Editing a nanobody against a Methanobrevibacter SseB domain protein

The target was an SseB N-terminal domain-containing protein from Methanobrevibacter, possibly a single domain of it. Its site combined hydrophobic strand and helix residues with loops rich in acidic side chains. All structures here were modelled, so every effect on binding is a prediction.

Target sequence: MEINIEELKKVTLYCPTYKVDDDMNFIAFGDENNFKIAVFTTEEKYEAGYEYLKLDQQEQEYSLYTTDMELFIELAVNDDGFSGLIVNLPEDNMIVDSEKLASLK

Starting nanobody, numbered sequentially rather than by an antibody scheme: QVQLQESGGGLVQSGGSLRLSCAASRNSGTIVRFGWYRQAPGNQRELVASISDDGSTNYVDSVKGRFTISRDIAENTVYLQMNSLNPEDTAVYYCKGILRRSPVVFDYWGKGTQVTVSS

A model of the two together, with the target as the first chain:
């Protein structure tokens, strides 16, 4: 399905999150100078990713957070270390790089 | 990239004391939690003590009253004062730091320092 730019901004993203000292955090891959954040486009994809990443076996407790693309567009504009999204692990494993995200602003 | 460097390990007699230090590299960003972990041969690495940026601390029961974790925010350094040491405290002690880069965090580990308590 083709999604135009304005529809892409409104796509609901299902995100595994956890708390560190009462602050919510996304799952990131990489380091502080080059990291990507794991997100999912449906609850079904989120549940598959939850199992793939073995989030029930981790020290911290994970919760579902829903948001939209605007949060990550702003992150791409404001944080040079953020390099993009990893979408729908494990099956789709699609990368939306931060330059593409920033272009949607 | 955060680098953590432990120091202060060594050989000590039972009942003695040691003070471990762990310095985080300059410009490491915000380290919101430091922890000390230890691993004896044949065992899993276990948490010993942690300290958050608000000063709250947590200790494993076996070290409560004997060990004290503290930090120097200005020097980006965490300490573990270890008193009344016994041979079961013998292990490699590792420093762990949690760097926050809102809205994400990163974990970093030191290389470890050996603590040996003789009977």
């Amino acid at each position: 399905m083709e999604i135009n730019i304005e529809e892409l901004k409104k796509v609901t993203l299902y995100c595994p999150t956890y708390k560190v000292d009462d602050d919510m955090n996304f799952i990131a891959f990489g380091d502080e100078n080059n990291f990507k954040i794991a997100v999912f486009t449906t609850e079904e994809k989120y549940e598959a990713g939850y199992e793939y990443l073995k989030l029930d076996q981790q020290e911290q407790e994970y919760s579902l957070y829903t948001t939209d693309m605007e949060l990550f567009i702003e992150l791409a504009v404001n944080d040079d270390g953020f390099s993009g999204l990893i979408v729908n692990l494990p099956e789709d494993n699609m990368i939306v790089d931060s330059e593409k995200l920033a272009s949607l602003k | 990239q955060v680098q953590l460097q432990e120091s202060g390990g060594g050989l000590v007699q039972s009942g003695g004391s040691l003070r471990l230090s762990c310095a985080a590299s300059r410009n490491s960003g915000t380290i919101v939690r430091f922890g000390w972990y230890r691993q004896a041969p044949g065992n899993q690495r276990e948490l010993v003590a942690s300290i958050s940026d608000d000063g709250s601390t947590n200790y494993v029961d076996s070290v409560k009253g004997r060990f004290t974790i503290s930090r120097d925010i200005a020097e980006n350094t965490v300490y573990l004062q270890m008193n009344s040491l016994n041979p079961e405290d013998t292990a490699v002690y590792y420093c762990k730091g949690i760097l926050r880069r809102s809205p994400v965090v990163f974990d970093y580990w030191g290389k470890g320092t050996q603590v040996t308590v003789s009977s």

CDR3 made most of the starting interface. Binder residues 103 to 106 lay against a surface that included the target's Y18, F26, F35, I37 and L75. Around it, the binder's R33, R100 and R101 formed salt bridges with the target's D21, D23 and D79, respectively.

Against the starting design, S102A+P103I was predicted to make a far better binder. Position 102 only grazed the target's L75 and D79, before and after. I103 kept proline's backbone hydrogen bond to target F26 and its packing on F26 and L75, and also reached I37, plausibly filling this hydrophobic patch better. The binder's S28 gained a hydrogen bond to target N33, and R100 gained bonds to target M24 and N25. Neither edit was tested alone, and both were carried forward as the running best.

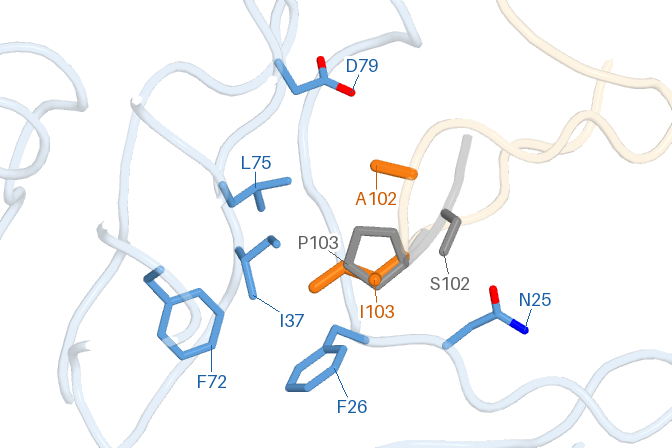
P103I and S102A near target F26, I37, L75 and D79, with old side chains gray, new ones orange and target residues blue. In every panel, a dashed line is a polar contact in that particular model; a bond that most other predictions lack is treated as absent in the text.

Predicted binding with F106N worsened sharply. In CDR3, F106 had packed against the target's A28, G30, D31, E32 and F35. A small, polar asparagine probably could not replace that broad ring, and the variant had no reliable pose.

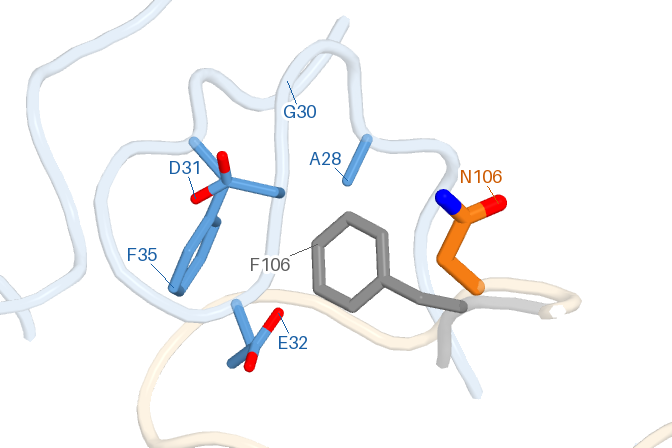
F106N laid onto the earlier pose, near target A28, G30, D31, E32 and F35.

The S52A+F106Y variant was expected to bind far less strongly than the running best, and its placement was uncertain. S52, in CDR2, had only brushed target D21. Tyrosine kept the ring at 106 but added a hydroxyl that may be costly to bury, although the two effects could not be separated.

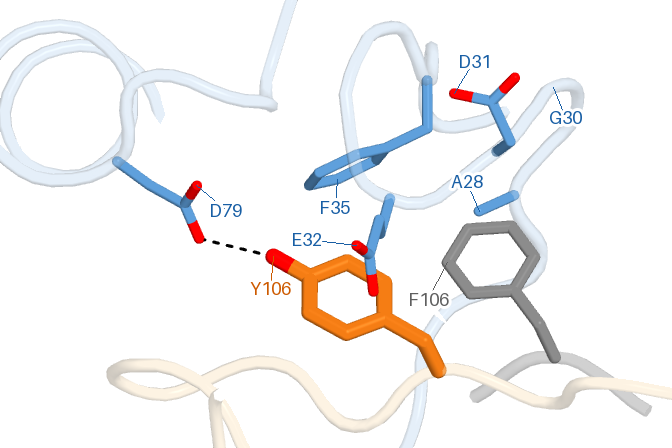
F106Y near target A28, G30, D31, E32 and F35.

Against the running best, V32K+V105L was predicted to leave a poorer binder. In CDR1, K32 replaced glancing contacts with target V20 and D21 with a salt bridge to D23. In CDR3, L105 kept valine's packing on target Y18 and V20 and added N25. These gains did not explain the decline.

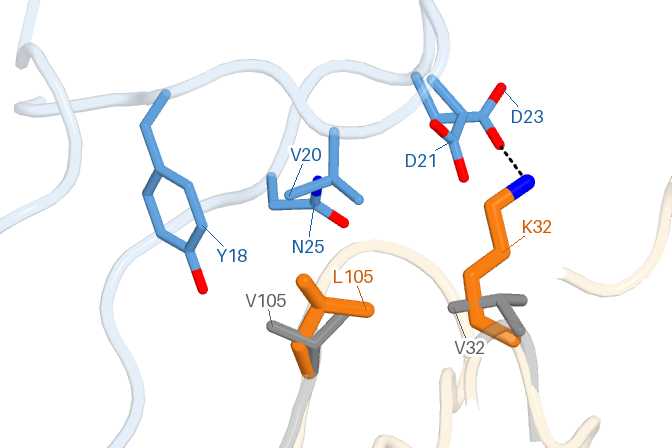
V105L and V32K near target Y18, V20, D21, D23 and N25.

Modelled binding with A102Y fell steeply. Tyrosine packed on target L75, which alanine had hardly reached. However, the binder lost the hydrogen bonds from S28 to target N33 and from R100 to the target's M24 backbone, along with R101's packing on target F35. The bulky ring may have shifted the loop.

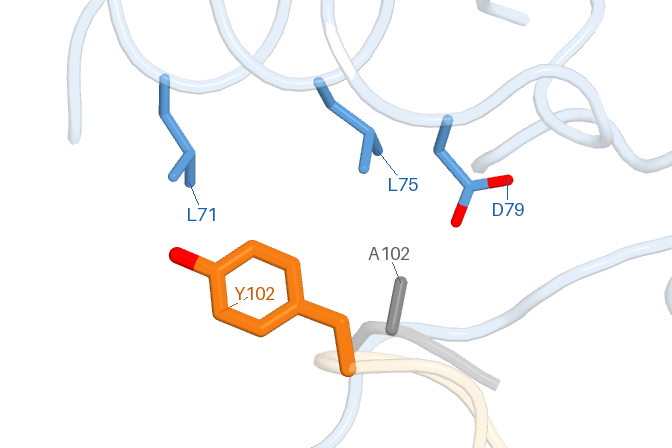
A102Y near target L71, L75 and D79.

The R100L+Y108N variant was predicted to bind much more weakly than the running best, with no dependable pose. R100 had packed and paired with target D23 and hydrogen-bonded to M24 and N25, and leucine has neither the charge nor the side-chain donors for that role. Shortening Y108, also in CDR3, put its hydrogen bond to target E32 at risk too.

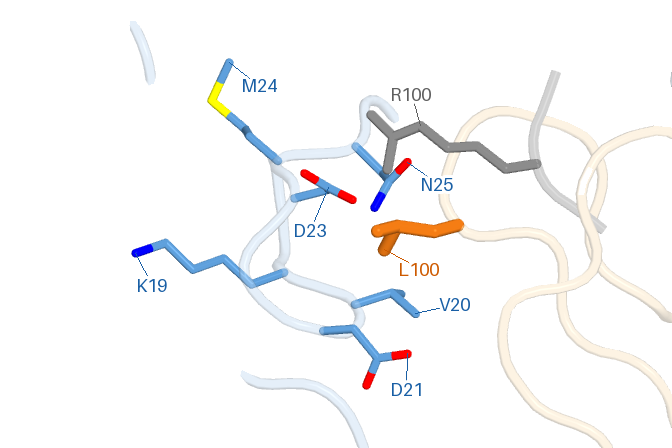
R100L laid onto the earlier pose, near target D23, M24 and N25.

Against the running best, L99Y was expected to give a poorer binder. Both side chains at this CDR3 position packed on target E32, but the binder's V2 lost a backbone hydrogen bond to E32, and S28 lost its bond to target N33. The larger ring perhaps displaced these neighbours.

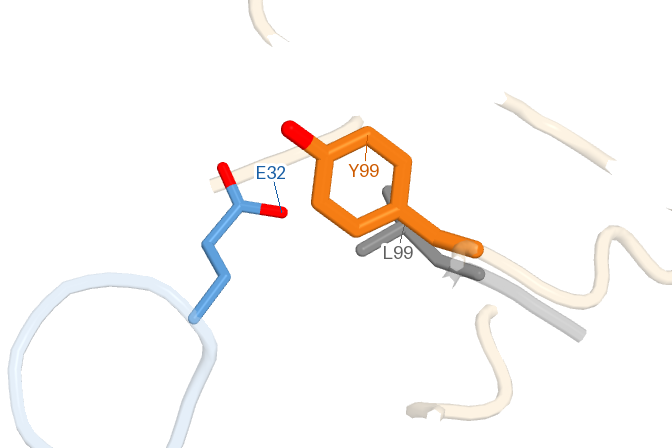
L99Y beside target E32.

Computed binding with R100I+Y108K worsened greatly, and the binder could not be placed with confidence. Isoleucine, like leucine, could not supply arginine's polar links to target D23, M24 and N25. Lysine at 108 might have suited target E32, tyrosine's partner, but any benefit was hidden in the combined result.

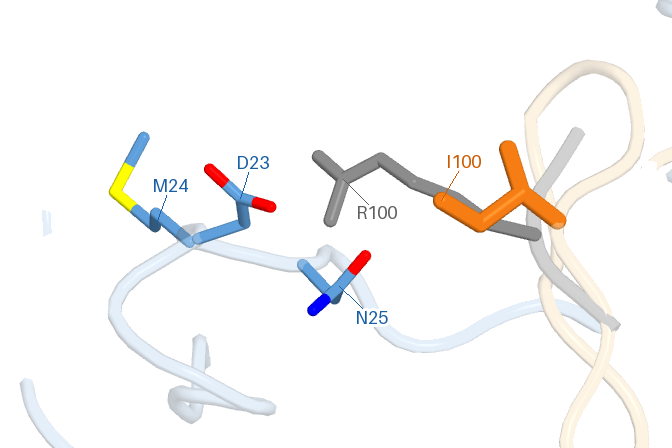
R100I laid onto the earlier pose, near target D23, M24 and N25.

The F106H variant was predicted to bind far less strongly than the running best and lacked a trustworthy pose. Histidine is aromatic, but smaller and more polar than phenylalanine. The surface formed by target A28, F35 and the loop between them appeared to need a nonpolar ring.

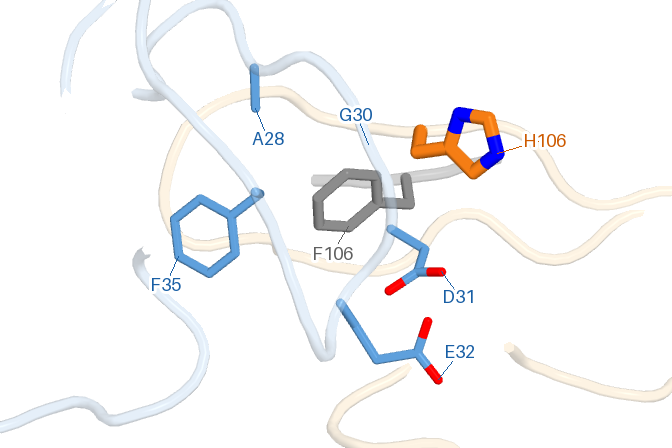
F106H laid onto the earlier pose, near target A28, G30, D31, E32 and F35.

Against the running best, N27S+R33F was predicted to leave a much poorer binder, with no clear pose. Both edits lay in CDR1. N27 had scarcely met target E32, whereas R33 had a salt bridge to target D21 that phenylalanine cannot form. That loss was the likelier cause, though it was not isolated.

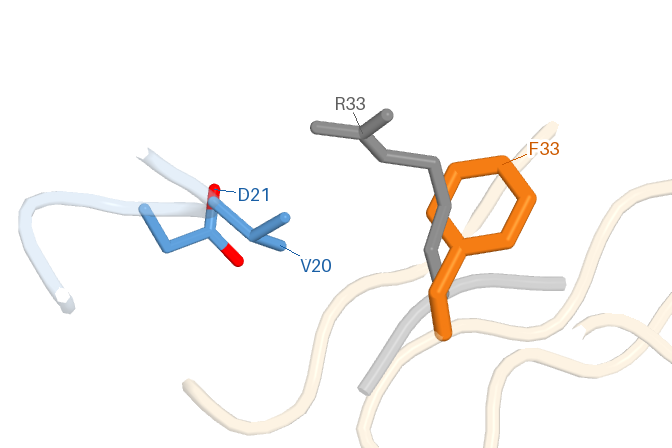
R33F near target V20 and D21.

Predicted binding with N27D+V104I dropped sharply, leaving the pose unresolved. V104, in CDR3, had nestled among target F26, A28, F35 and I37, where even one extra carbon might crowd it. Aspartate at 27 also put a negative charge near target E32, so either edit could have been responsible.

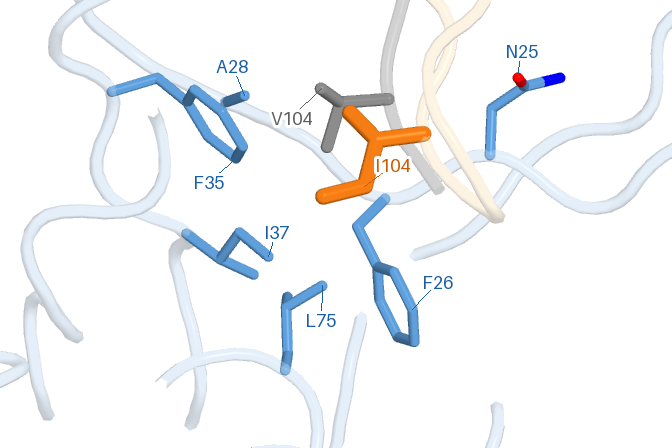
V104I near target F26, A28, F35 and I37.

The S28N+R100K variant was expected to bind more strongly than the running best. In CDR1, N28 kept serine's hydrogen bond to target N33. K100 gave up arginine's packing on target D23 but retained the salt bridge and the bonds to M24 and N25, suggesting that charge and hydrogen bonding were what mattered there. The binder's V105 also gained packing on target N25. Both edits were carried forward, their separate shares unknown.

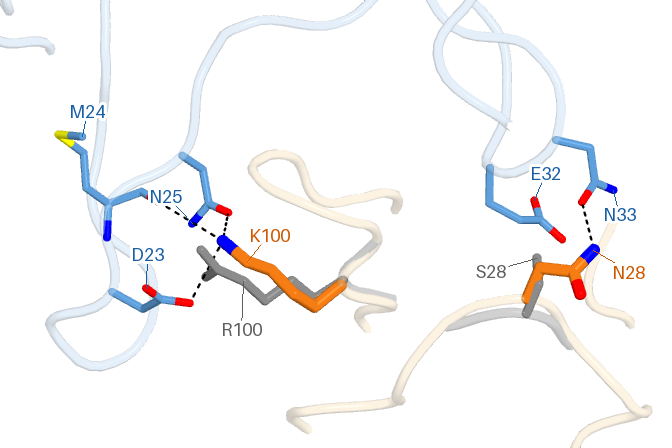
R100K and S28N near target D23, M24, N25, E32 and N33.

Against the running best, D54S was predicted to make a better binder, and it was carried forward. Neither residue at this CDR2 position touched the target steadily, so contacts did not explain the gain. Removing a negative charge may have eased longer-range repulsion from the acidic target.

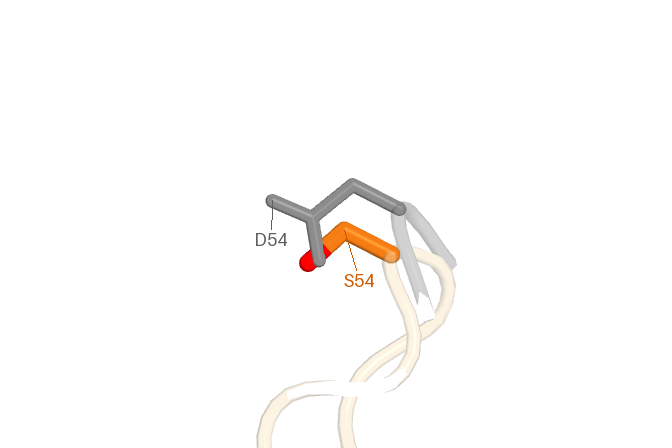
D54S, with no target residue close enough to be drawn.

Modelled binding with R33K+V104L deteriorated greatly, and no convincing pose emerged. Lysine kept the charge at 33 but might not reach target D21 as arginine had. Leucine, like isoleucine before it, may have overfilled the space among target F26, A28, F35 and I37. The blame could not be divided.

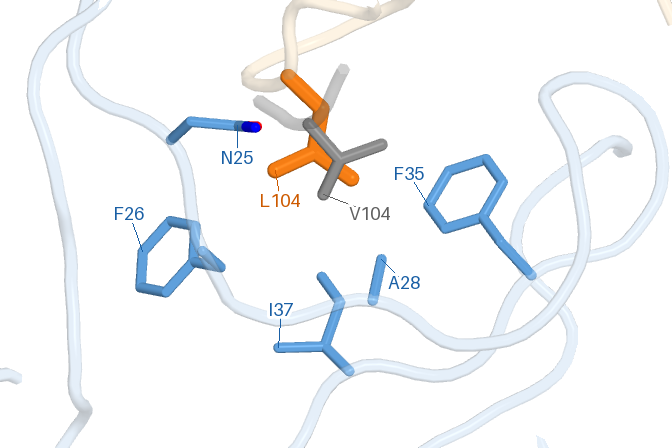
V104L near target F26, A28, F35 and I37.

The S52R+K100Y variant was predicted to bind far less strongly than the running best, again without a settled pose. Tyrosine removed the positive charge that had paired with target D23. Arginine at 52 offered a charge near target D21, but also much more bulk where serine had made only slight contact.

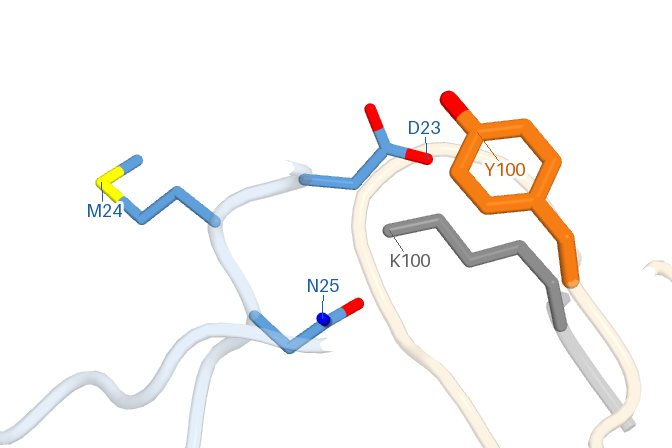
K100Y near target D23, M24 and N25.

Against the running best, F106R was expected to leave a far poorer binder, and its position was undetermined. Although target D31 and E32 are acidic, phenylalanine had met them through packing, together with A28, G30 and F35. A flexible, charged side chain was apparently no substitute.

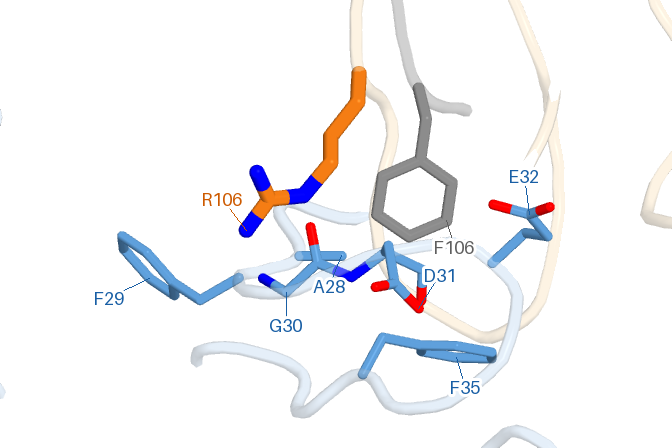
F106R laid onto the earlier pose, near target A28, G30, D31, E32 and F35.

The best design overall carried S28N+D54S+R100K+S102A+P103I. It had a confidently modelled interface and was predicted to bind far better than the start.

Final sequence: QVQLQESGGGLVQSGGSLRLSCAASRNNGTIVRFGWYRQAPGNQRELVASISDSGSTNYVDSVKGRFTISRDIAENTVYLQMNSLNPEDTAVYYCKGILKRAIVVFDYWGKGTQVTVSS

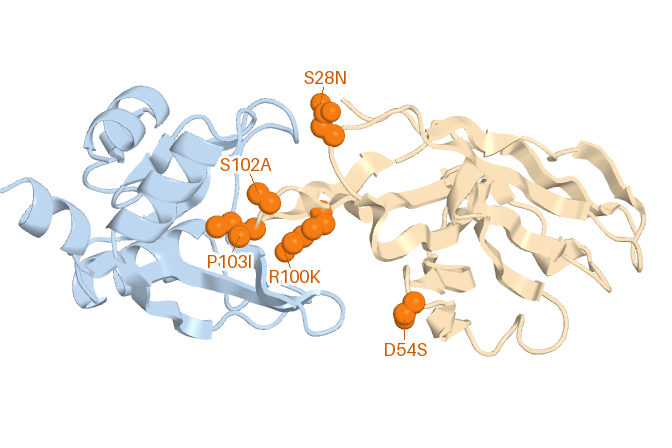
The whole final complex, with the target pale blue, the binder pale orange and side chains that differ from the start as orange spheres.

The predictions favored a closely fitted hydrophobic CDR3 core: I103 against target F26, I37 and L75, V104 in the neighbouring hollow, V105 on target Y18, and F106 across target A28, F35 and the intervening loop. Phenylalanine at 106 had the firmest support, since asparagine, histidine and arginine each fared far worse as single edits.

Around that core, the models favored positive charges facing the target's acids: R33 at D21, lysine or arginine at 100 beside D23, and R101 at D79 and D80. Hydrogen bonds from N28 to target N33 and from Y108 to target E32 completed the rim, and serine was preferred to aspartate at 54. The predictions argued against tyrosine at 99 or 102 and, less directly because those edits came in pairs, against enlarging V104, replacing R33 or removing the charge at 100.